# Fitting a minibinder to a TetR/AcrR regulator, swap by swap

The surface this binder covers is mostly helical. Leucine, methionine, valine and small residues such as alanine make up much of it, with an acidic patch at one end and a lysine toward the other. It belongs to a TetR/AcrR family transcriptional regulator C-terminal domain-containing protein from Rhizobium leguminosarum.

Target sequence: MDPLETLVHVAPILLSMLLGDKAISLNRAAAADESGELGATIAAAGRDSVFPLIEKMIGRGLETAALAAPPAGVAAEWFLSLLIGDLQIRRVNRTLPEPSDENIRARAAAAMSAFGKLCGA

The binder has 89 residues and meets this surface with three helices.

Starting design: ELERLFRAIRRKAREALREAERIRDEIEDFIDSSSDGGDDDDAIELLIRLLAMLVQYFFKILEDDELVDAVERLEDRRKKNSKKKKKKK

The predicted pose of the binder on its target:
């Protein structure tokens, strides 16, 4: 399977989990924790654990497609920035209600389309 | 009491982190061992399925009902304290 096509399947799953009520409640608690320990723990369990795996998958996808794209780490940062944008912040601040499954899929599809263009696809 | 809630939340989050790190390490070992395998398309699909599983389980590992209840109690206490300050003004 084309790795970029598989990212199309992963993206809405990731976005839905990040914007869900339970994940957002944990992030609000982390923001309130003055020690910083909860925020560091969530980052270690979340982004710091997932990002290297996404980077490896994107790197393999770019090599398979023979795209002259940025290093895989930069491409992984672009993927996540396009997918997430400021939506988590807006959920935490209560300025965005929980999105529907359709809104999630539409956002993820737009992000993947833009990501492909950035990588020369 | 707020500090007791934070200590409980931090303890459960640390337990969830250790499990998340174990799962991450298993996936990474699989990725590293599959570079010599058979069909590249099958290996890539399996790695992507494992990544999707890890993403789904990060927040399920932290989805302890007791932890979620503690976070909700913390938010309710902050709202209650904010209303008290507004009444005094």
């Amino acid at each position: 399977m084309d790795p970029l096509e598989t990212l199309v399947h992963v993206a809405p799953i990731l976005l839905s989990m990040l914007l869900g009520d339970k994940a957002i409640s944990l992030n609000r608690a982390a923001a309130a924790d003055e020690s910083g320990e909860l925020g560091a723990t969530i980052a270690a369990a979340g982004r710091d654990s997932v990002f290297p795996l996404i980077e490896k998958m994107i790197g393999r996808g770019l090599e398979t497609a023979a795209l002259a794209a940025p290093p895989a780490g930069v491409a992984a940062e672009w993927f996540l920035s396009l997918l997430i944008g400021d939506l988590q912040i807006r959920r935490v601040n209560r300025t965005l209600p929980e999105p529907s499954d359709e809104n999630i899929r539409a956002r993820a599809a737009a992000a993947m389309s833009a990501f492909g263009k950035l990588c020369g696809a | 009491e707020l500090e007791r809630l934070f200590r409980a939340i931090r303890r459960k989050a640390r337990e969830a982190l250790r499990e998340a790190e174990r799962i991450r390490d298993e996936i990474e070992d699989f990725i590293d061992s599959s570079s010599d395998g058979g069909d590249d398309d099958d290996a890539i699909e399996l790695l992507i399925r494992l990544l999707a599983m890890l993403v789904q389980y990060f927040f399920k590992i932290l989805e302890d009902d007791e932890l979620v209840d503690a976070v909700e109690r913390l938010e309710d206490r902050r709202k209650k304290n904010s209303k008290k300050k507004k009444k005094k003004k």

All structures and binding outcomes here are computed predictions, and none is measured. Each mutant carries several swaps in the binder and is compared with the working design, meaning the best one so far.

## R24I and E63V

The binder's Arg24 rests against target Ser49, while its Glu63 grazes target Lys22. With R24I and E63V present, the binder's hold is predicted to loosen. The mutant cannot be placed reliably, so its contacts offer no explanation. Both swaps introduce β-branched residues, which may suit these helices less well. The starting design stays.

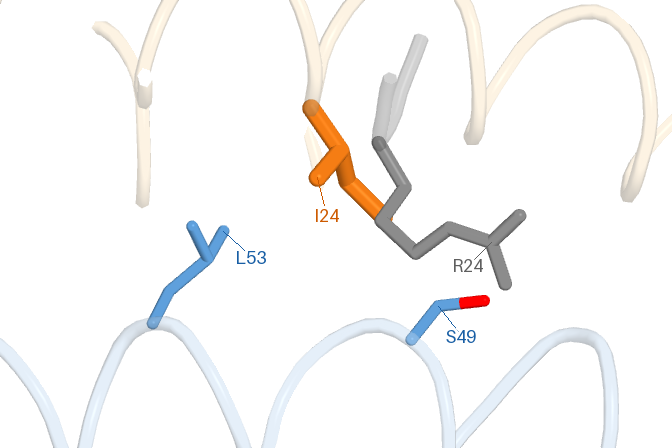
R24I beside target Ser49 and Leu53, with the old side chain gray, the new one orange and target residues blue. In every panel, a dashed line is a polar contact in that particular model; the discussion ignores those that don't recur across predictions.

## I48A and V55I

On binder helix 2, Ile48 touches target Thr6, and Val55 meets target Leu14 and Met17. For this mutant, predicted affinity stays about level. Both new side chains keep the old partners, suggesting some latitude in size among nonpolar residues here. Neither swap is carried forward.

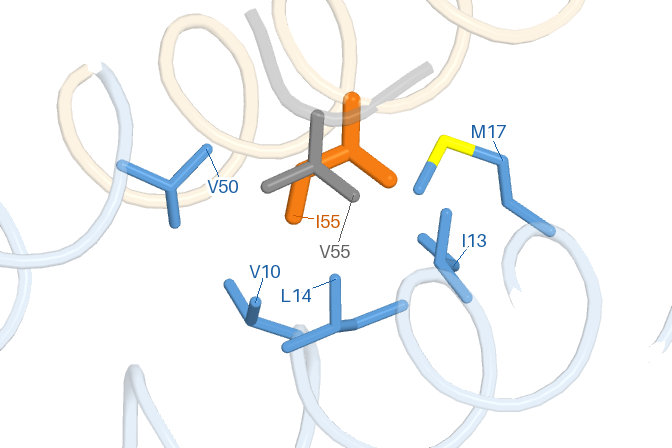
V55I among target Val10, Ile13, Leu14, Met17 and Val50.

## F58Y and V71H

The binder's Phe58 lies over target Ala45 and Gly46, and its Val71, in helix 3, touches target Ser25. These swaps weaken predicted affinity and are dropped. No dependable bound structure emerges. Each adds polarity at a packing position, but their effects cannot be separated.

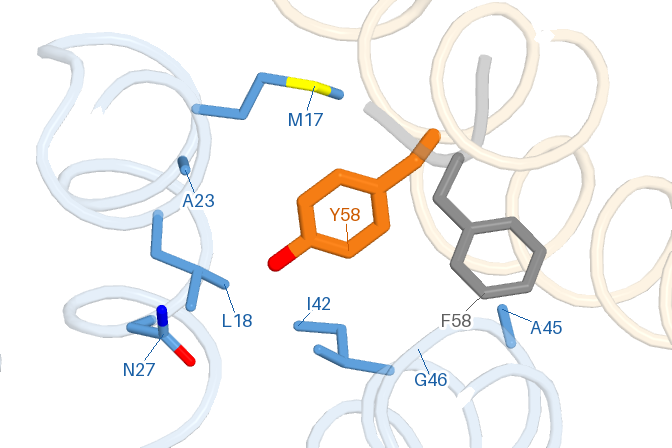
F58Y laid onto the earlier design's pose, near target Met17, Ala45 and Gly46.

## A20W and I27M

In binder helix 1, Ala20 faces target Ala45 and Ile27 faces target Leu53. The thing to know about this pair is that it weakens the modelled interaction, so the working design stands. Placement is uncertain, though tryptophan may be too bulky where the helices approach closely.

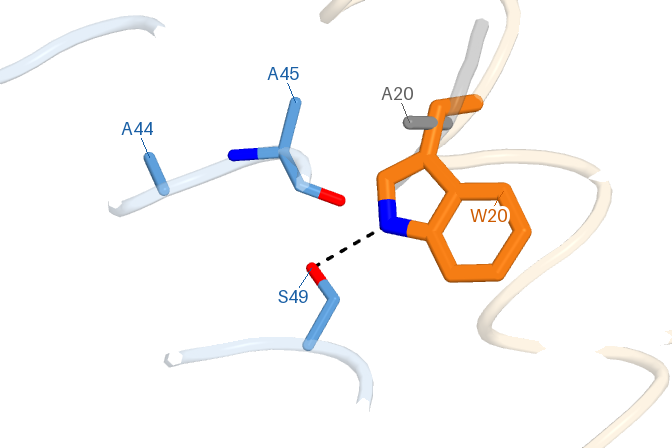
A20W beside target Ala44, Ala45 and Ser49.

## A13N and Q56W

Binder Ala13 sits against target Thr41, and binder Gln56 against target Met17. Provided both swaps are present, the hold is expected to loosen, and neither is kept. There are no trustworthy new contacts to read. Asparagine is polar and a poorer helix former than alanine, which could matter, as could the tryptophan's bulk.

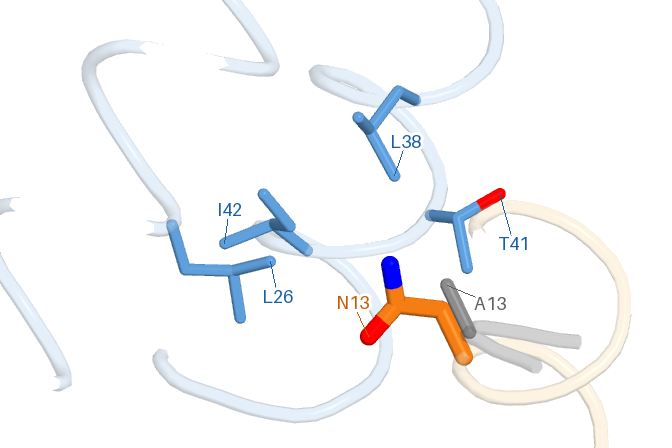
A13N with target Leu26, Leu38, Thr41 and Ile42.

## R10H and I48M

The binder's Arg10 forms a salt bridge with target Asp33, hydrogen-bonds to Ser35 and leans on Glu37. Binder Ile48 touches target Thr6. For this mutant, computed affinity falls, and it is set aside. Its binding mode is unresolved, but a shorter, mostly neutral histidine would plausibly serve the acidic patch less well than arginine.

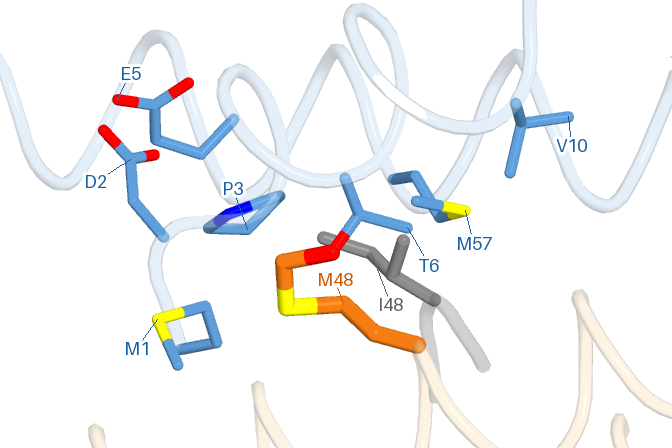
I48M near target Met1, Thr6, Val10 and Met57.

## R14N and R78E

Binder Arg14 pairs with target Glu37, and binder Arg78 lies against target Ala32. Together the swaps weaken predicted affinity and are discarded. The complex is too uncertain to inspect, although making the binder more negative near the target's acidic patch is a likely cost.

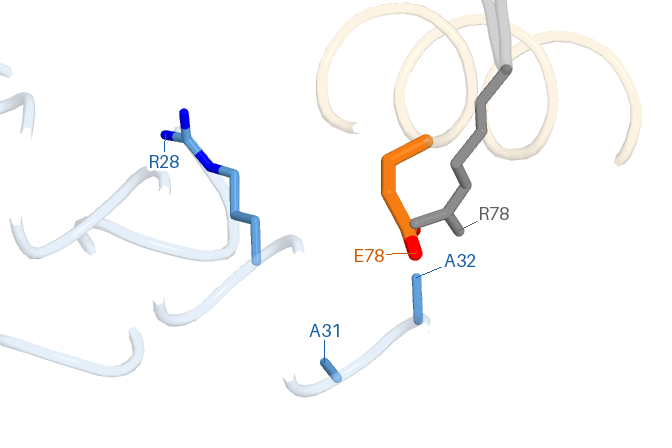
R78E laid onto the earlier design's pose, beside target Arg28, Ala31 and Ala32.

## A20I and K86G

Binder Ala20 touches target Ala45, whereas Lys86, near the binder's C terminus, has no lasting partner. What matters about this pair is that it strengthens the predicted interaction, and the mutant becomes the working design.

Ile20 still meets target Ala45, but the binder shifts. Its Glu28, Leu47 and Leu51 gain target Leu53, Val10 and Ile13, respectively, while some other helix 2 packing is lost. Being at the interface, A20I is the likelier cause, perhaps reseating the helices with moderate extra bulk, but it is not tested alone.

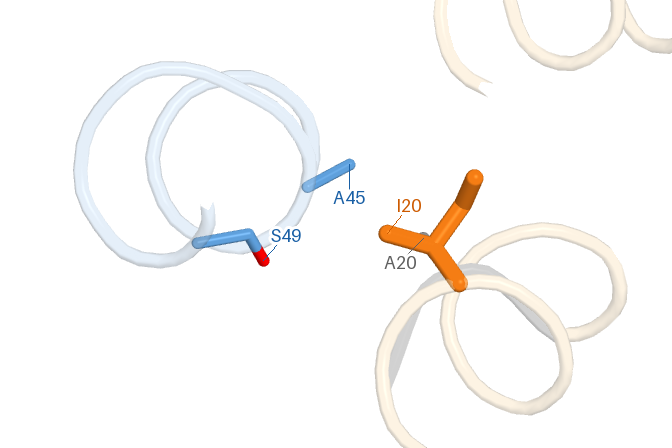
A20I beside target Ala45 and Ser49.

## Y57M and L62D

The binder's Tyr57 now touches target Ala45, and its Leu62 lies against target Lys22 and Leu26. With these swaps in place, the modelled hold loosens, so both are left behind. No clear docking arrangement is found. Aspartate next to a target leucine probably sacrifices nonpolar packing, and losing the tyrosine ring may add to the cost.

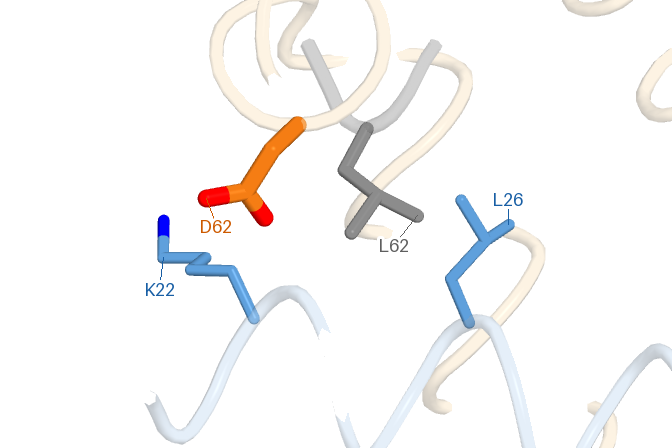
L62D next to target Lys22 and Leu26.

## F6K, G38D, I44D and D65P

Binder Phe6 covers target Ala32 and Asp33, and binder Ile44 meets target Met1 and Thr6. The binder's Gly38 and Asp65 make no consistent contact. For this mutant, predicted affinity falls sharply, and the working design stays. Without a credible complex, blame is hard to assign. Proline could disrupt helix 3, and the loop may need glycine's flexibility.

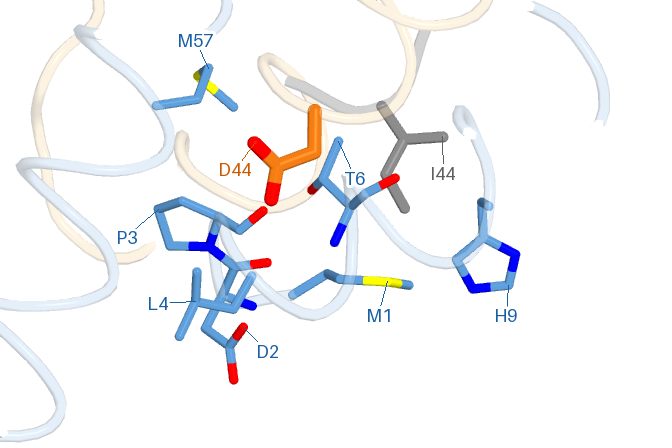
I44D laid onto the earlier design's pose, near target Met1, Asp2 and Thr6.

## A13I and L17H

Binder Ala13 touches only target Thr41. One turn along, Leu17 spans target Thr41, Ala44 and Ala45. Note that this pair greatly improves predicted affinity, and both swaps enter the working design.

The new Ile13 reaches target Leu26 and Ile42 as well as Thr41. His17 stays against target Ala44 and Ala45 and hydrogen-bonds to Ser49 and the Ala44 backbone. The binder shifts again, its Arg10 trading target Asp33 for Glu37 as Arg14 loses its salt bridge. Isoleucine appears to fill a nonpolar hollow while histidine adds directional bonds, though their shares of the gain are unknown.

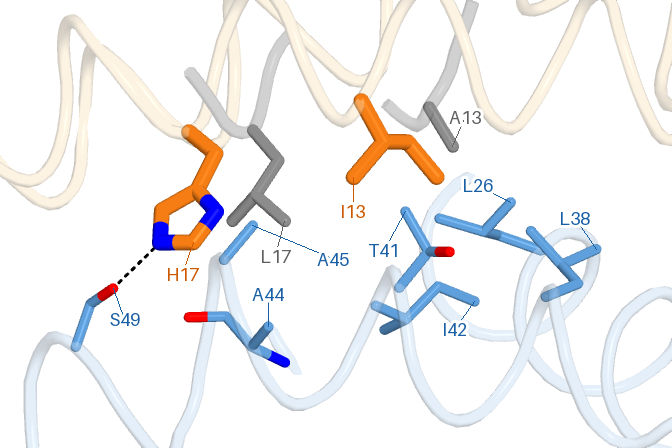
L17H and A13I with target Leu26, Thr41, Ile42, Ala44, Ala45 and Ser49.

## H17V and L51I

Binder His17 bonds to target Ala44 and Ser49, while binder Leu51 nestles against target Val10 and Met57. The thing to know here is that the computed interaction weakens greatly, and the mutant is dropped. Its geometry is unreliable, but valine cannot make histidine's side-chain hydrogen bonds. The altered branching at position 51 may also hurt.

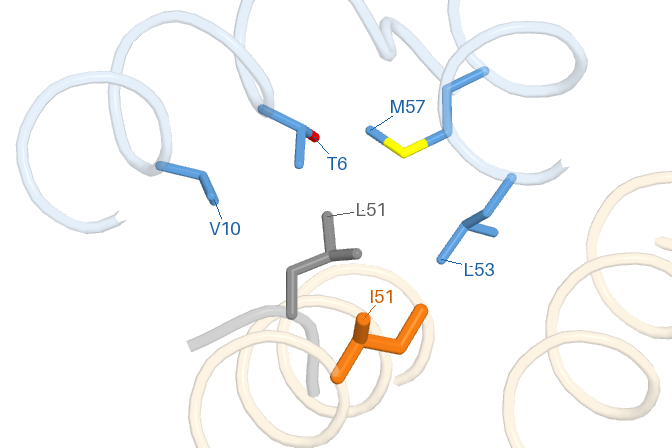
L51I laid onto the earlier design's pose, among target Thr6, Val10, Leu53 and Met57.

## R24K and L62V

Binder Arg24 now hydrogen-bonds to the backbone of target Ser49 and lies along Leu53. Binder Leu62 contacts target Met17, Lys22 and Ala23. Once both swaps are made, the hold is predicted to loosen greatly, and neither is retained. The mutant finds no convincing position. Both replacements are chemically conservative but shorter, so reach may matter.

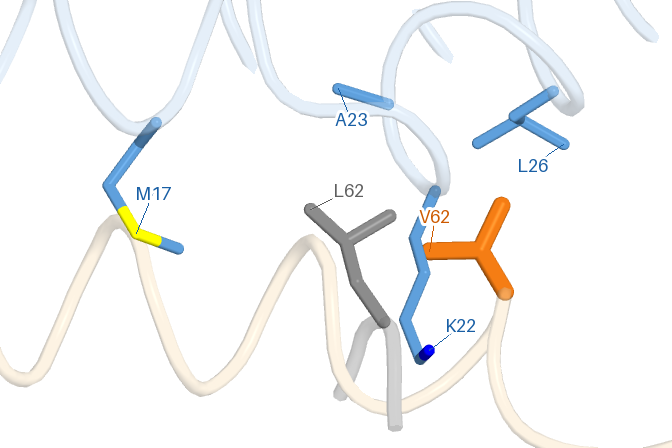
L62V among target Met17, Lys22, Ala23 and Leu26.

## R10K and D32S

Binder Arg10 pairs with target Glu37 and presses on Leu38 and Thr41. Binder Asp32 forms salt bridges with target Lys56 and Arg60. For this mutant, expected affinity falls steeply, leaving the working design unchanged. New contacts cannot be assigned. Serine gives up a complementary charge, and lysine lacks arginine's broad guanidinium group, so either end of helix 1 could suffer.

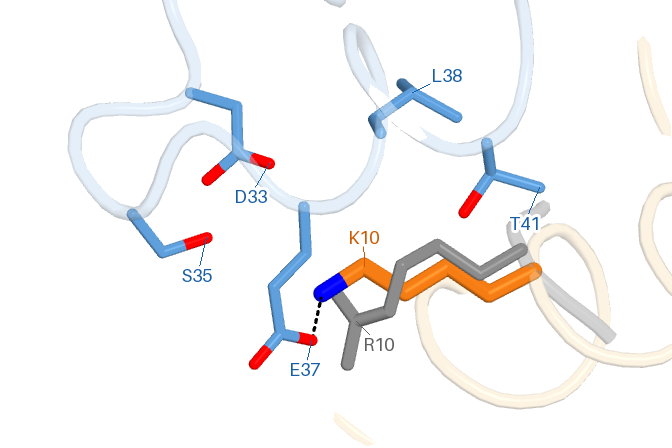
R10K near target Asp33, Ser35, Glu37, Leu38 and Thr41.

## R24H, L47H, L54M and F59W

Binder Arg24 engages target Ser49 and Leu53. On binder helix 2, Leu47 meets target Met1 and Thr6, Leu54 brushes target Val50 and Leu53, and Phe59 covers target Ser16 and Met17. This set greatly weakens predicted affinity and is not kept. With so many changes and no well-defined complex, the cause stays open.

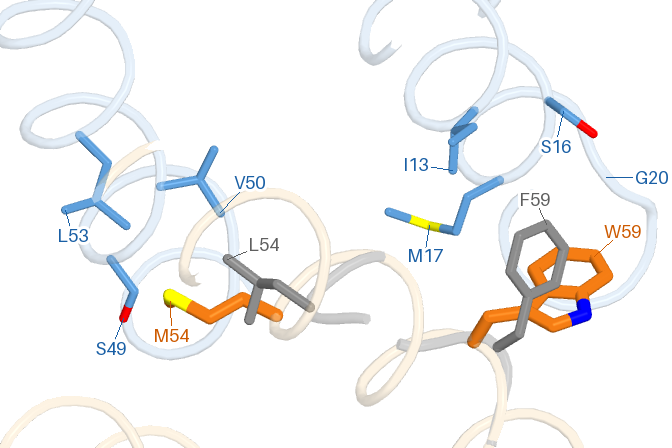
L54M and F59W with target Ser16, Met17, Val50 and Leu53.

## F6K, I44D, F58Y and F59Q

The binder's Phe6 touches target Asp33 and Leu38, and its Ile44 touches target Met1 and Asp2. Its Phe58 meets target Met17, Gly46 and Val50, and its Phe59 target Ser16 and Met17. The point about these swaps is that they strengthen the predicted interaction, and all join the working design.

Lys6 forms salt bridges with target Asp33 and Glu37 and hydrogen-bonds to Ser35. Asp44 bonds to the backbone of target Asp2. Tyr58 keeps the ring's packing and adds hydrogen bonds to the backbone of target Ala45 and Gly46, while Gln59 stays on target Met17. The gain plausibly comes from giving polar groups partners.

F6K, I44D and F58Y all appear in earlier mutants that fare worse. Their companions there, or the binder's earlier seating, may account for the difference.

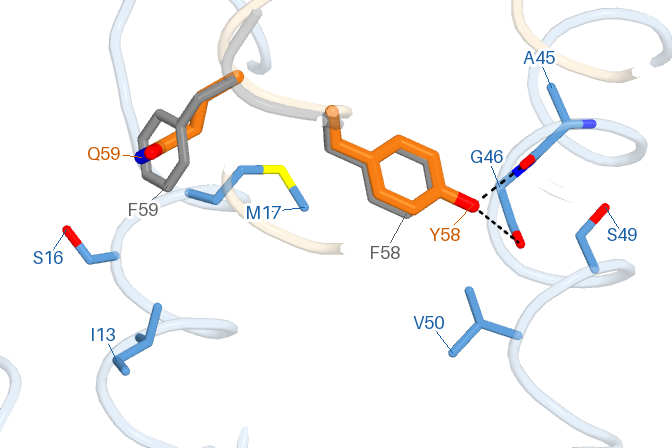
F58Y and F59Q with target Ser16, Met17, Ala45, Gly46 and Val50.

## R24Q, D36G, V55I and V68A

Binder Arg24 still engages target Ser49 and Leu53. The binder's loop residue Asp36 pairs with target Arg60, though close to target Glu63. Binder Val55 touches target Ile13 and Met17, and binder Val68 target Lys22. Provided these swaps are present, the modelled hold loosens greatly, so none is adopted.

Gln24 keeps the backbone bond but loses target Leu53, Gly36 loses the salt bridge, and Ala68 only skims target Lys22. Ile55 adds target Leu14. The lost contacts seem the likelier cause, since V55I also appears in a mutant that comes out about level.

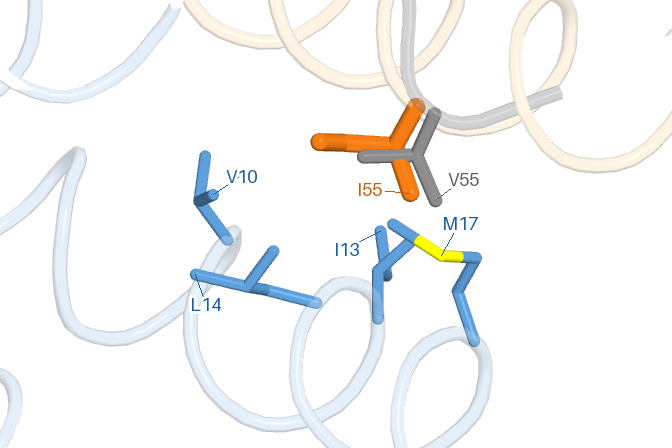
V55I beside target Val10, Ile13, Leu14 and Met17.

## K6M and I48N

Binder Lys6 bonds with target Asp33, Ser35 and Glu37, and binder Ile48 rests on target Thr6 and His9. For this mutant, predicted affinity falls, and the working design stands. Met6 touches target Asp33 and Leu38 without the polar bonds, and Asn48 has no stable partner. Either loss could explain the result, which new packing elsewhere on helix 2 does not offset.

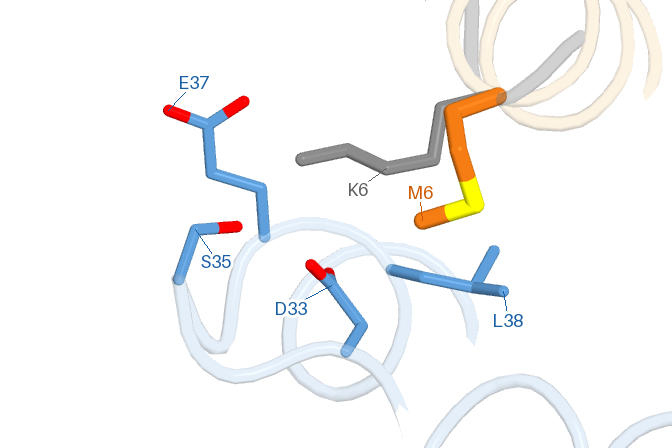
K6M near target Asp33, Ser35, Glu37 and Leu38.

## What this target wants

The best design carries F6K, A13I, L17H, A20I, I44D, F58Y, F59Q and K86G, and is predicted to bind far better than the start.

Final design: ELERLKRAIRRKIREAHREIERIRDEIEDFIDSSSDGGDDDDADELLIRLLAMLVQYYQKILEDDELVDAVERLEDRRKKNSKKKGKKK

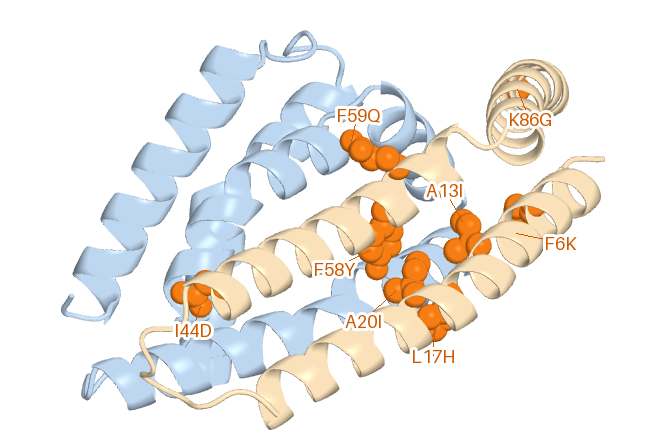
The final complex, with the target pale blue, the binder pale orange and side chains that differ from the start as orange spheres.

The predictions favor complementary charges at both ends of binder helix 1. Lys6 and Arg10 face the target's acidic patch around Asp33 and Glu37, while binder Asp32 and the nearby Asp36 face the basic patch of target Lys56 and Arg60.

Between these ends, they favor medium-sized nonpolar side chains on nonpolar surface: binder Ile13 against target Leu26 and Ile42, binder Leu51 against target Val10 and Met57, and binder Val55 and Leu62 around target Met17. Where the target's backbone is accessible, from Ala44 to Ser49, they favor residues that both pack and hydrogen-bond, as the binder's His17, Tyr58 and Arg24 do. Binder Ile20 arrives with a gain but ends without a steady contact, so its role is less clear.

The predictions argue against replacing binder Arg24, shortening or charging Leu62, removing the charges that meet either patch, and placing tryptophan at position 20 or proline in a helix. Because every swap is tested in company, these cautions are inferences from combinations, and a swap that fails in one setting may still suit another.